# A helical minibinder against a bacterial polyketide cyclase

Target, a bacterial polyketide cyclase: MGVTQVKGRKVVVRQPLNVLFELFLDLNNFTRNLPDGIQEKSEIKSTADTLLAKVQGFEMGLKVDERTPYSSIKYVQYGKSPIAFVFKVLLNPINEAETEFHLELDAALSGFFKMMLGSKLQGAIDKVTDELEKGFNGVIKY

Starting binder: MSEEEEERLRKLRLYKVLILLISLMGNIYLAYYYSQNPDYSDEDEAEFKERQERFDAEMEAIIDEIEELEERARRR

The predicted pose of the binder on its target:
Amino acid sequence: MGVTQVKGRKVVVRQPLNVLFELFLDLNNFTRNLPDGIQEKSEIKSTADTLLAKVQGFEMGLKVDERTPYSSIKYVQYGKSPIAFVFKVLLNPINEAETEFHLELDAALSGFFKMMLGSKLQGAIDKVTDELEKGFNGVIKY
Amino acid sequence: MSEEEEERLRKLRLYKVLILLISLMGNIYLAYYYSQNPDYSDEDEAEFKERQERFDAEMEAIIDEIEELEERARRR
């Protein structure tokens, strides 16, 4: 699909497989009940399956394209924007209380643009992985 | 820490993840948009870089605000 592929590192977290799978399935989990000031500054709308944001005059979005219970969730670009990426969350059970996950991104970028953005995209995927790892292994249950 | 404070920190982290993903998507989208231009010029490149810088600055400002809110929540 894409010509630029980025993979995050695999991490093991103290969350059951079904809990993680359900968290990623419902995109409202990322948008609901936000602090007052932040919600007013964002042009982000979501449903369980979709997310829309207005970015630099372009409406862009993400939608759940495929659910492979309980091993993966595939997201693709959604809305009127050109198709530019595929994003995946991949899950593997370790035991009843622990799950391994990693993120994958395929972007339709080649040549100059692949060279320009490759490390930035890797850095972003790594930062998302870091934040999720911290959240999933903290004392806060999801 | 109270259960209510823990929930707030969880929501802030999930929102930070969301904003990071939007930042990722926006960068891909802008690059893809300009990569499809058959007459890509020096003017187009300057425009692309300016829009990318402005987008990144906006996303960084939102992330900074979220991180400030996380810090305040931890100190309480």

All structures here were predicted, and the verdicts on binding were computed from their interfaces rather than measured.

## Helix 1 and the rim of the interface

The first mutant changed the binder's E to N at position 6, in helix 1, and E to Q at position 65, in helix 2. By the model, it was about as likely to bind as the starting design, which remained the template. N6 gave up a contact with target I140, while Q65 hydrogen-bonded to the backbone of target Q39, where the glutamate had only grazed nearby residues.

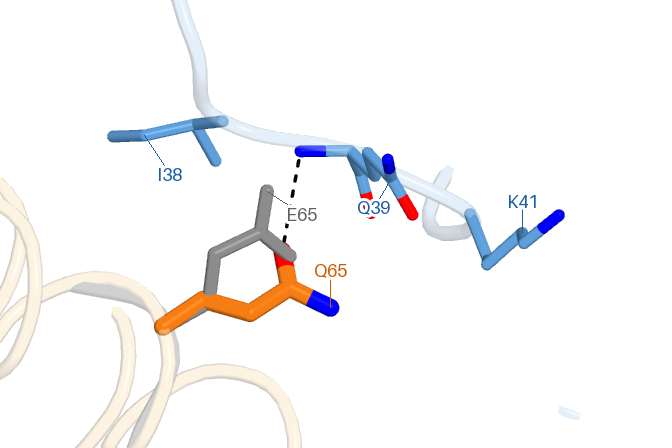
E to Q at binder position 65, with the old side chain gray, the new one orange, and target I38, Q39 and K41 blue. Dashes in these pictures mark polar contacts in a single prediction; only those that persist from model to model count as bonds in the text.

Four changes in helix 1 came next: R to M at position 13, K to F at position 16, I to W at position 28 and Y to N at position 32. This mutant was expected to be a much weaker binder and was dropped. It could not be placed reliably on the target, so only the old contacts offered clues. Both salt bridges to target E131 had been removed, and tryptophan may have been too large for the site that I28 filled among target A84, F85, L105, A107 and L121.

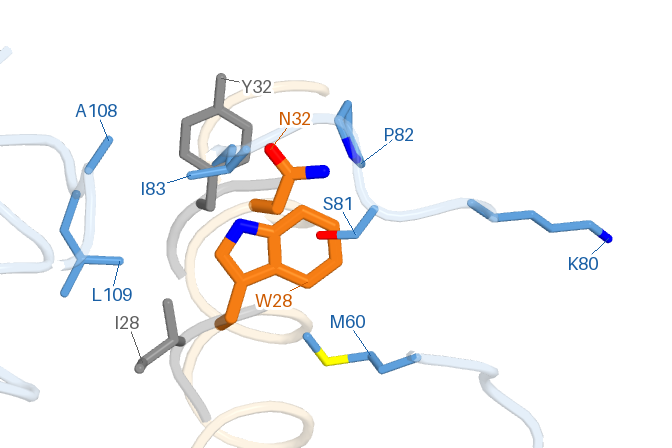
I to W at position 28 and Y to N at position 32, with target M60, P82, I83 and A108.

Another mutant combined Y to L at position 15, L to Q at position 20, A to D at position 31 and L to A at position 69. The model made it far less likely to bind, and the template stood. L15 could not reproduce the tyrosine's hydrogen bond to target S42, and A69 no longer reached target I38. D31 found the backbone of target S110, but it put a charge where alanine had touched the nonpolar target residues L109, F113 and L117, plausibly one cost among several.

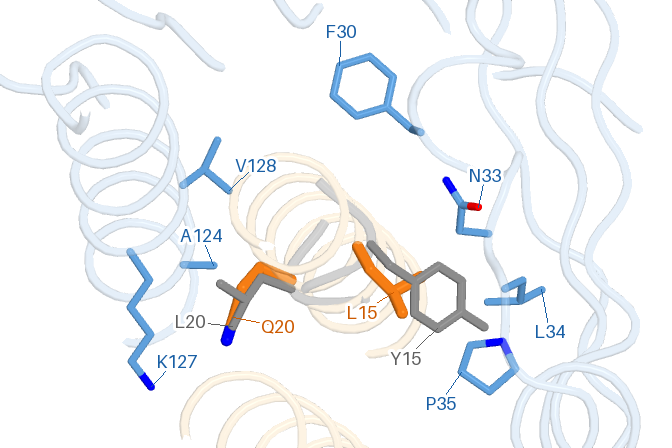
Y to L at position 15 and L to Q at position 20, with target L34, P35, K127 and V128.

L to M at position 14, Y to H at position 15, R to M at position 51 and E to Q at position 65 together left predicted binding about the same, and were not kept. M14 stayed against target F30, and M51 against target F58. H15 still touched target L34 and replaced the hydrogen bond to target S42 with one to the backbone of target R32, suggesting that this position could use different polar partners.

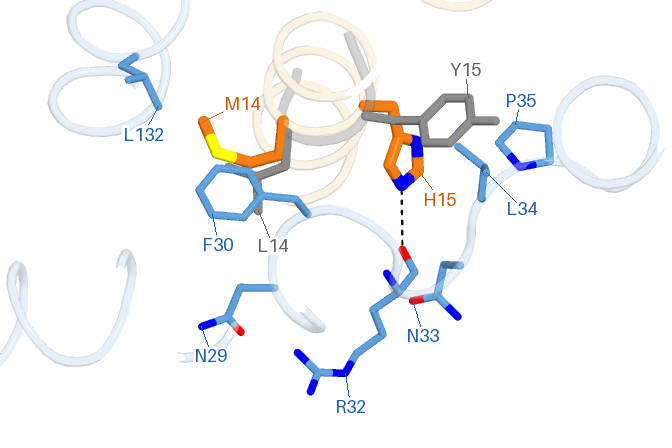
Y to H at position 15 and L to M at position 14, with target F30, R32, L34 and L132.

## Nonpolar surfaces and their charged borders

In helix 2, F to W at position 55 was paired with L to M at position 69. The pair was expected to bind about as well as the template, which was retained. W55 lay against target V55 as phenylalanine had, and M69 touched target P35 as well as I38. Both changes preserved the nonpolar character of these contacts.

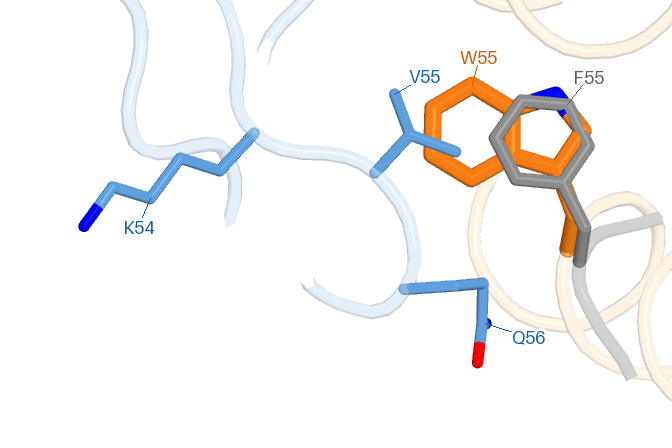
F to W at position 55, with target K54, V55 and Q56.

The next mutant carried R to Y at position 13, K to Q at position 16, V to D at position 17 and Y to H at position 32. It was much less likely to bind, by the model, and was discarded. V17 had rested against target F30 and L132, whereas D17 lay against target E131, just as positions 13 and 16 lost their salt bridges to that glutamate. Attraction had probably turned into repulsion. H32 also lost the tyrosine's contacts with target P82 and I83, so the cause was not isolated.

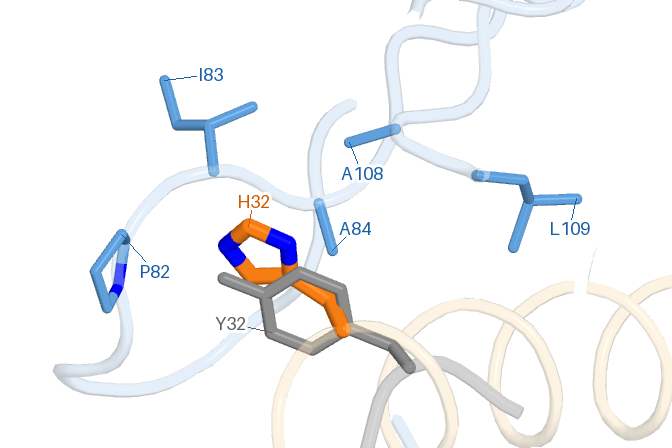
Y to H at position 32, with target P82, I83, A84 and A108.

Y to R at position 15, L to I at position 20, Y to I at position 29 and D to Y at position 56 were then made together. A far weaker binder was predicted, so none was carried forward. R15 lay against target N33 and L34 without the hydrogen bond to S42, and Y56 forfeited the salt bridge to target K120. The two isoleucines kept most of their predecessors' neighbors, which made the lost polar contacts the more obvious suspects.

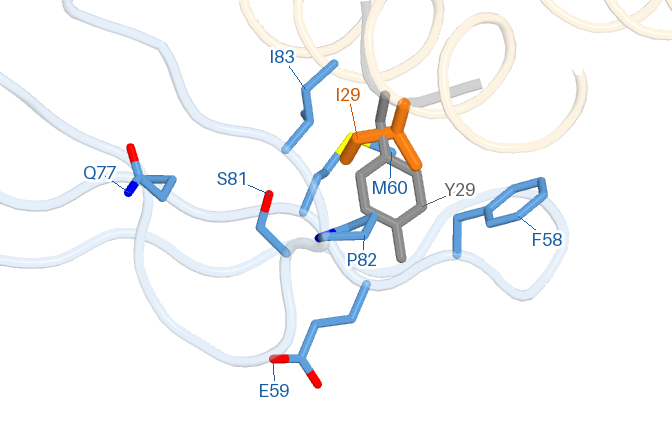
Y to I at position 29, with target F58, M60, S81 and P82.

With R to N at position 13 and L to W at position 24, the modelled likelihood of binding hardly moved, and the template was unchanged. N13 exchanged the salt bridge to target E131 for a hydrogen bond, so that bridge appeared dispensable. W24 retained target L105 and A124 and reached F85 and F87. There was apparently room for a large ring here, though it brought no evident advantage.

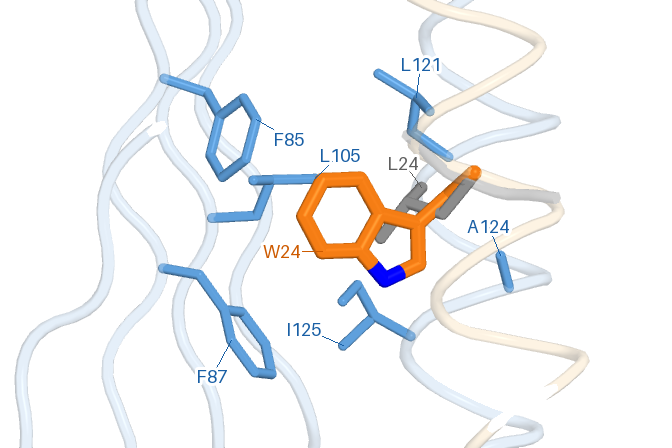
L to W at position 24, with target F85, F87, L105 and A124.

## The middle of helix 1 and its surroundings

V to A at position 17 was combined with Q to L at position 52. This mutant was expected to be a stronger binder and became the template. A17 kept contact with target L132 but no longer touched F30, while L52, like the glutamine before it, only brushed target M116, L117 and K120. Nearby, binder L14 gained target F136, and binder Y15 gained target F30 and a hydrogen bond to the R32 backbone. The smaller side chain may have let helix 1 settle more favorably, although neither change was tested alone.

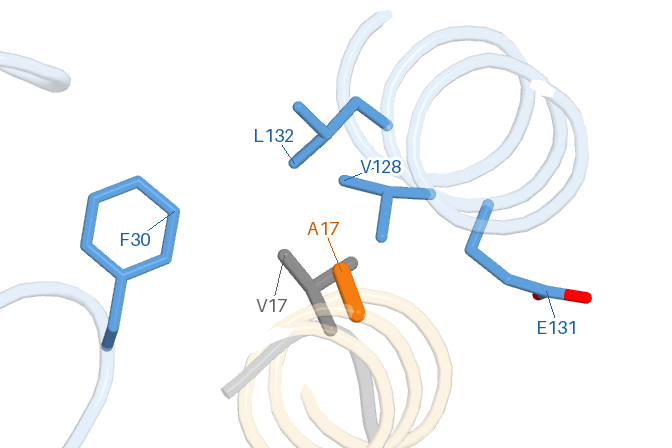
V to A at position 17, with target F30, V128, E131 and L132.

The new template received E to N at position 6, K to S at position 16, L to I at position 24 and E to L at position 45. Predicted binding stayed level, and the changes were set aside. S16 lost the salt bridge to target E131, I24 kept most of the leucine's nonpolar neighbors, and L45 met target F112 and F113. Position 6 had no stable partner either way. The gains and losses may have cancelled, or each may have mattered little.

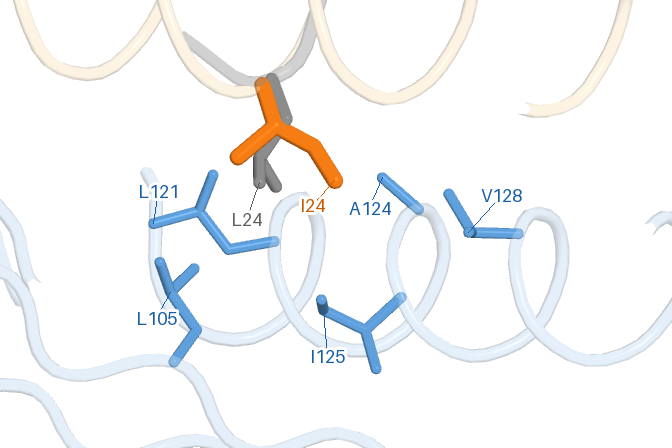
L to I at position 24, with target L105, L121, A124 and I125.

A to R at position 17, together with Y to M at position 34, gave a mutant that the model found far less likely to bind. It was not kept, and no dependable bound arrangement emerged. In the template, A17 faced target L132 and Y34 lay against target F113. A long, charged arginine probably fitted poorly in the alanine's nonpolar site, in keeping with the earlier aspartate mutant, but the lost ring at position 34 could also have contributed.

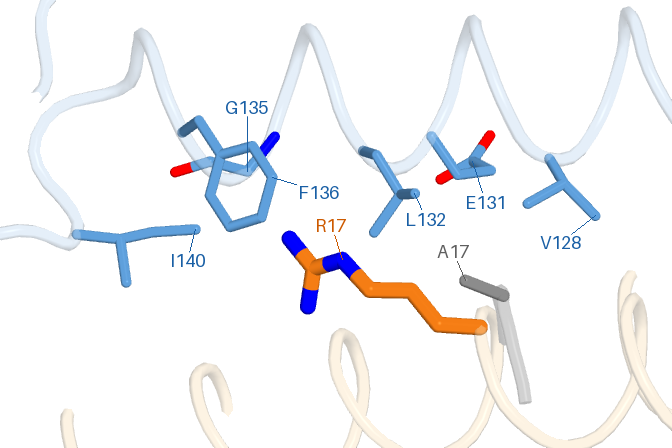
A to R at position 17, with target V128, E131, L132 and F136.

M to S at position 25 and D to N at position 56 followed. The mutant was expected to be neither stronger nor weaker, leaving the template in place. S25 retained target F85 but lost M60 and L62, and N56 gave up the salt bridge to target K120. The contacts did not explain this tolerance, which also made that bridge a less likely explanation for the earlier mutant containing Y56.

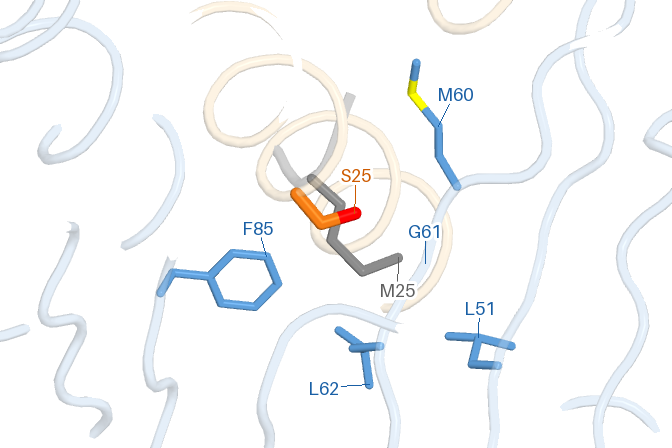
M to S at position 25, with target M60, L62 and F85.

Changing Y to H at position 29 and Y to I at position 32 left the design about as likely to bind, by the model, and neither change was adopted. H29 preserved the contact with target F58. I32 stayed against target A84 and A108 and traded P82 for L109, so an aliphatic side chain seemed able to stand in for the ring against these loops.

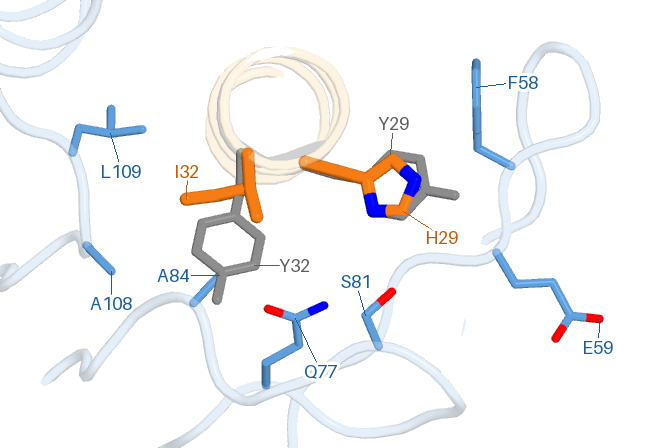
Y to I at position 32 and Y to H at position 29, with target F58, A84, A108 and L109.

## The target's loops and C-terminal tail

The next mutant joined Y to N at position 15, L to Y at position 20, Y to L at position 29 and R to I at position 74. By the model it was more likely to bind, and all four changes entered the template. N15 hydrogen-bonded to the backbone of target F30, replacing the tyrosine's bonds to the adjoining loop. Y20 lay along target K127 and E131, whose aliphatic stems can support a ring. L29 reached target M60, Q77 and F85 in addition to F58, perhaps fitting this largely nonpolar site better.

I74 lost the arginine's contact with target Y142, but binder E7 now engaged the same tail at V139, I140 and the K141 backbone. No single change could be given the credit.

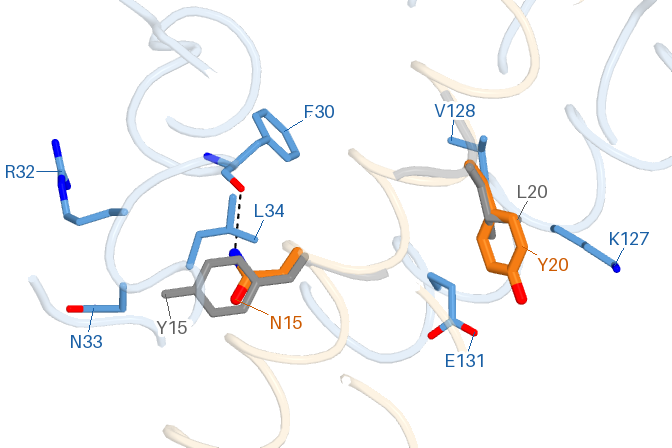
Y to N at position 15 and L to Y at position 20, with target F30, L34, K127 and E131.

On this template, E to T at position 7, L to F at position 18, Y to F at position 32 and I to K at position 66 produced a much weaker predicted binder, which was dropped. T7 let go of the target's tail, as did binder K11, and K66 touched target P35 instead of I38. F32 kept the tyrosine's partners. F18 added target L34 and I44, but extra neighbors can reflect crowding as well as a good fit.

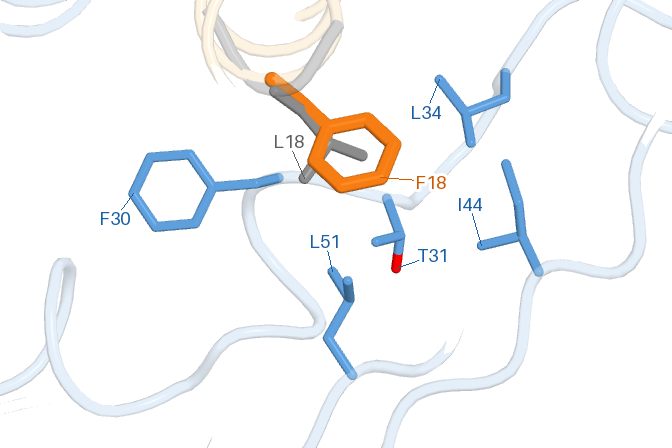
L to F at position 18, with target F30, T31, L34, I44 and L51.

Y to I at position 33 and E to M at position 65 made no clear difference to expected binding, so the template stayed. I33 reached target F58, where tyrosine had lacked a consistent partner. M65 lay along target G37, I38 and K41 but could not form the glutamate's salt bridge to K41. Added nonpolar contact may have offset the lost charge pair.

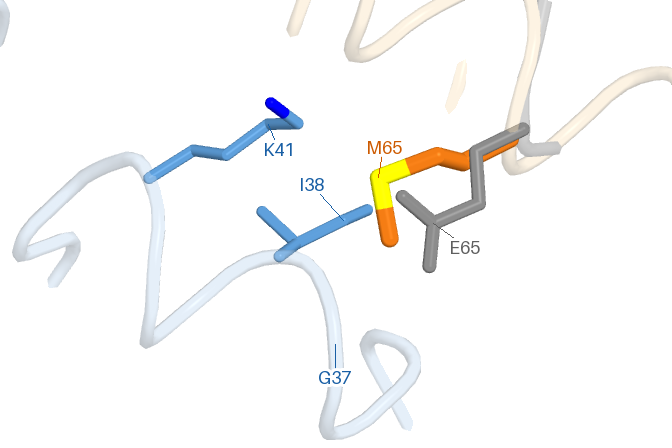
E to M at position 65, with target G37, I38 and K41.

Another mutant carried R to W at position 10, R to K at position 13, L to Y at position 14 and A to D at position 31. The model judged it less likely to bind, and it was not retained. K13 and Y14 kept their predecessors' neighbors. W10, however, lost a hydrogen bond to the backbone of target V139, and binder E7 lost its bond to target K141. D31 again bonded to target S110, which may not have repaid the cost of a charge beside target L109 and L117.

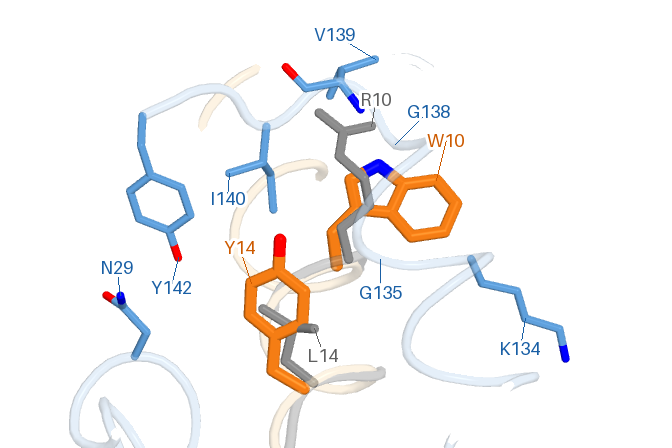
L to Y at position 14 and R to W at position 10, with target K134, G135, G138 and V139.

K to L at position 11 was paired with I to K at position 28. The result was expected to be a weaker binder, and the template held. L11 left the target's tail for target R32 and N33. K28 hydrogen-bonded to the backbones of target A84 and A108 but lost the isoleucine's contacts with L105 and L121. Stripping water from a lysine is costly, and the new bonds may not have compensated.

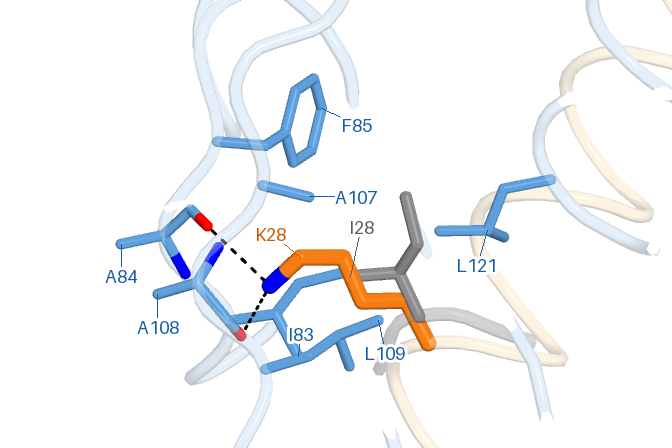
I to K at position 28, with target A84, F85, A107, A108 and L121.

E to R at position 7 and L to V at position 29 came with two changes in the binder's loop, P to G at position 38 and Y to L at position 40. This mutant was about as likely to bind as the template, by the model, and did not replace it. V29 only skimmed the leucine's site, position 38 still lacked a partner, and L40 touched target F112 as well as F113. R7 lost the target's tail, and binder R10 and K11 lost their hydrogen bonds to it. Lost tail contacts alone were therefore unlikely to explain the weaker predictions for other mutants.

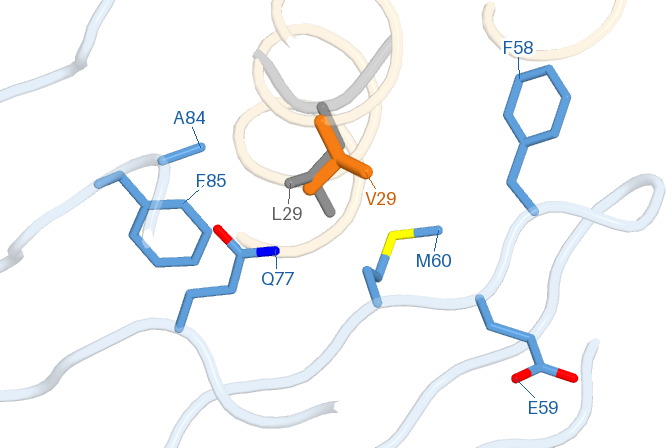
L to V at position 29, with target F58, M60, Q77 and F85.

## The interface as a whole

The best design carried V to A at position 17 and Q to L at position 52, followed by Y to N at position 15, L to Y at position 20, Y to L at position 29 and R to I at position 74. It was expected to be a much stronger binder than the starting design, and its interface was predicted with confidence.

Final binder: MSEEEEERLRKLRLNKALIYLISLMGNILLAYYYSQNPDYSDEDEAEFKERLERFDAEMEAIIDEIEELEERAIRR

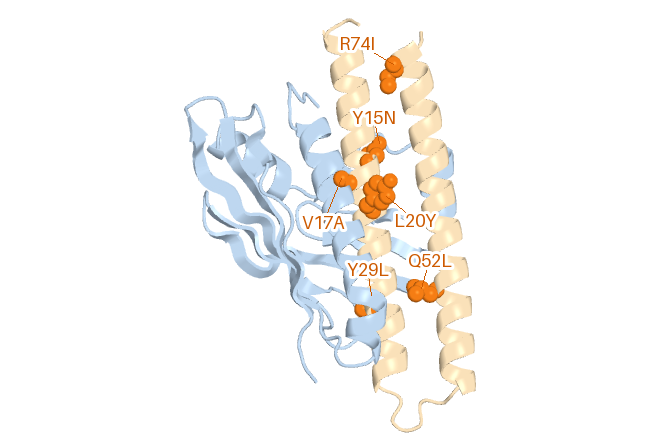
The final complex, with the target pale blue, the binder pale orange and the side chains that differ from the start as orange spheres.

The predictions favored a long helix presenting a nonpolar face, built from binder L14, A17, L18, L21, I22, L24, M25, I28, L29 and A31. Because changes always came in groups, the preferences at individual positions remained inferences. They pointed to a small nonpolar residue at position 17 against target L132, isoleucine at position 28 against target F85 and L105, and alanine at position 31 beside target L109. Position 15 fared best with uncharged side chains able to hydrogen-bond (Y, H or N), and N15 was favored in company with Y20 and L29.

Positions 24, 25, 32 and 55 each tolerated some substitution, and neither individual salt bridges nor hydrogen bonds to the target's tail appeared essential. The predictions went against mutants that placed a charge at position 17, 28 or 31, put a bulky ring at position 18 or 28, or removed both salt bridges to target E131 at once.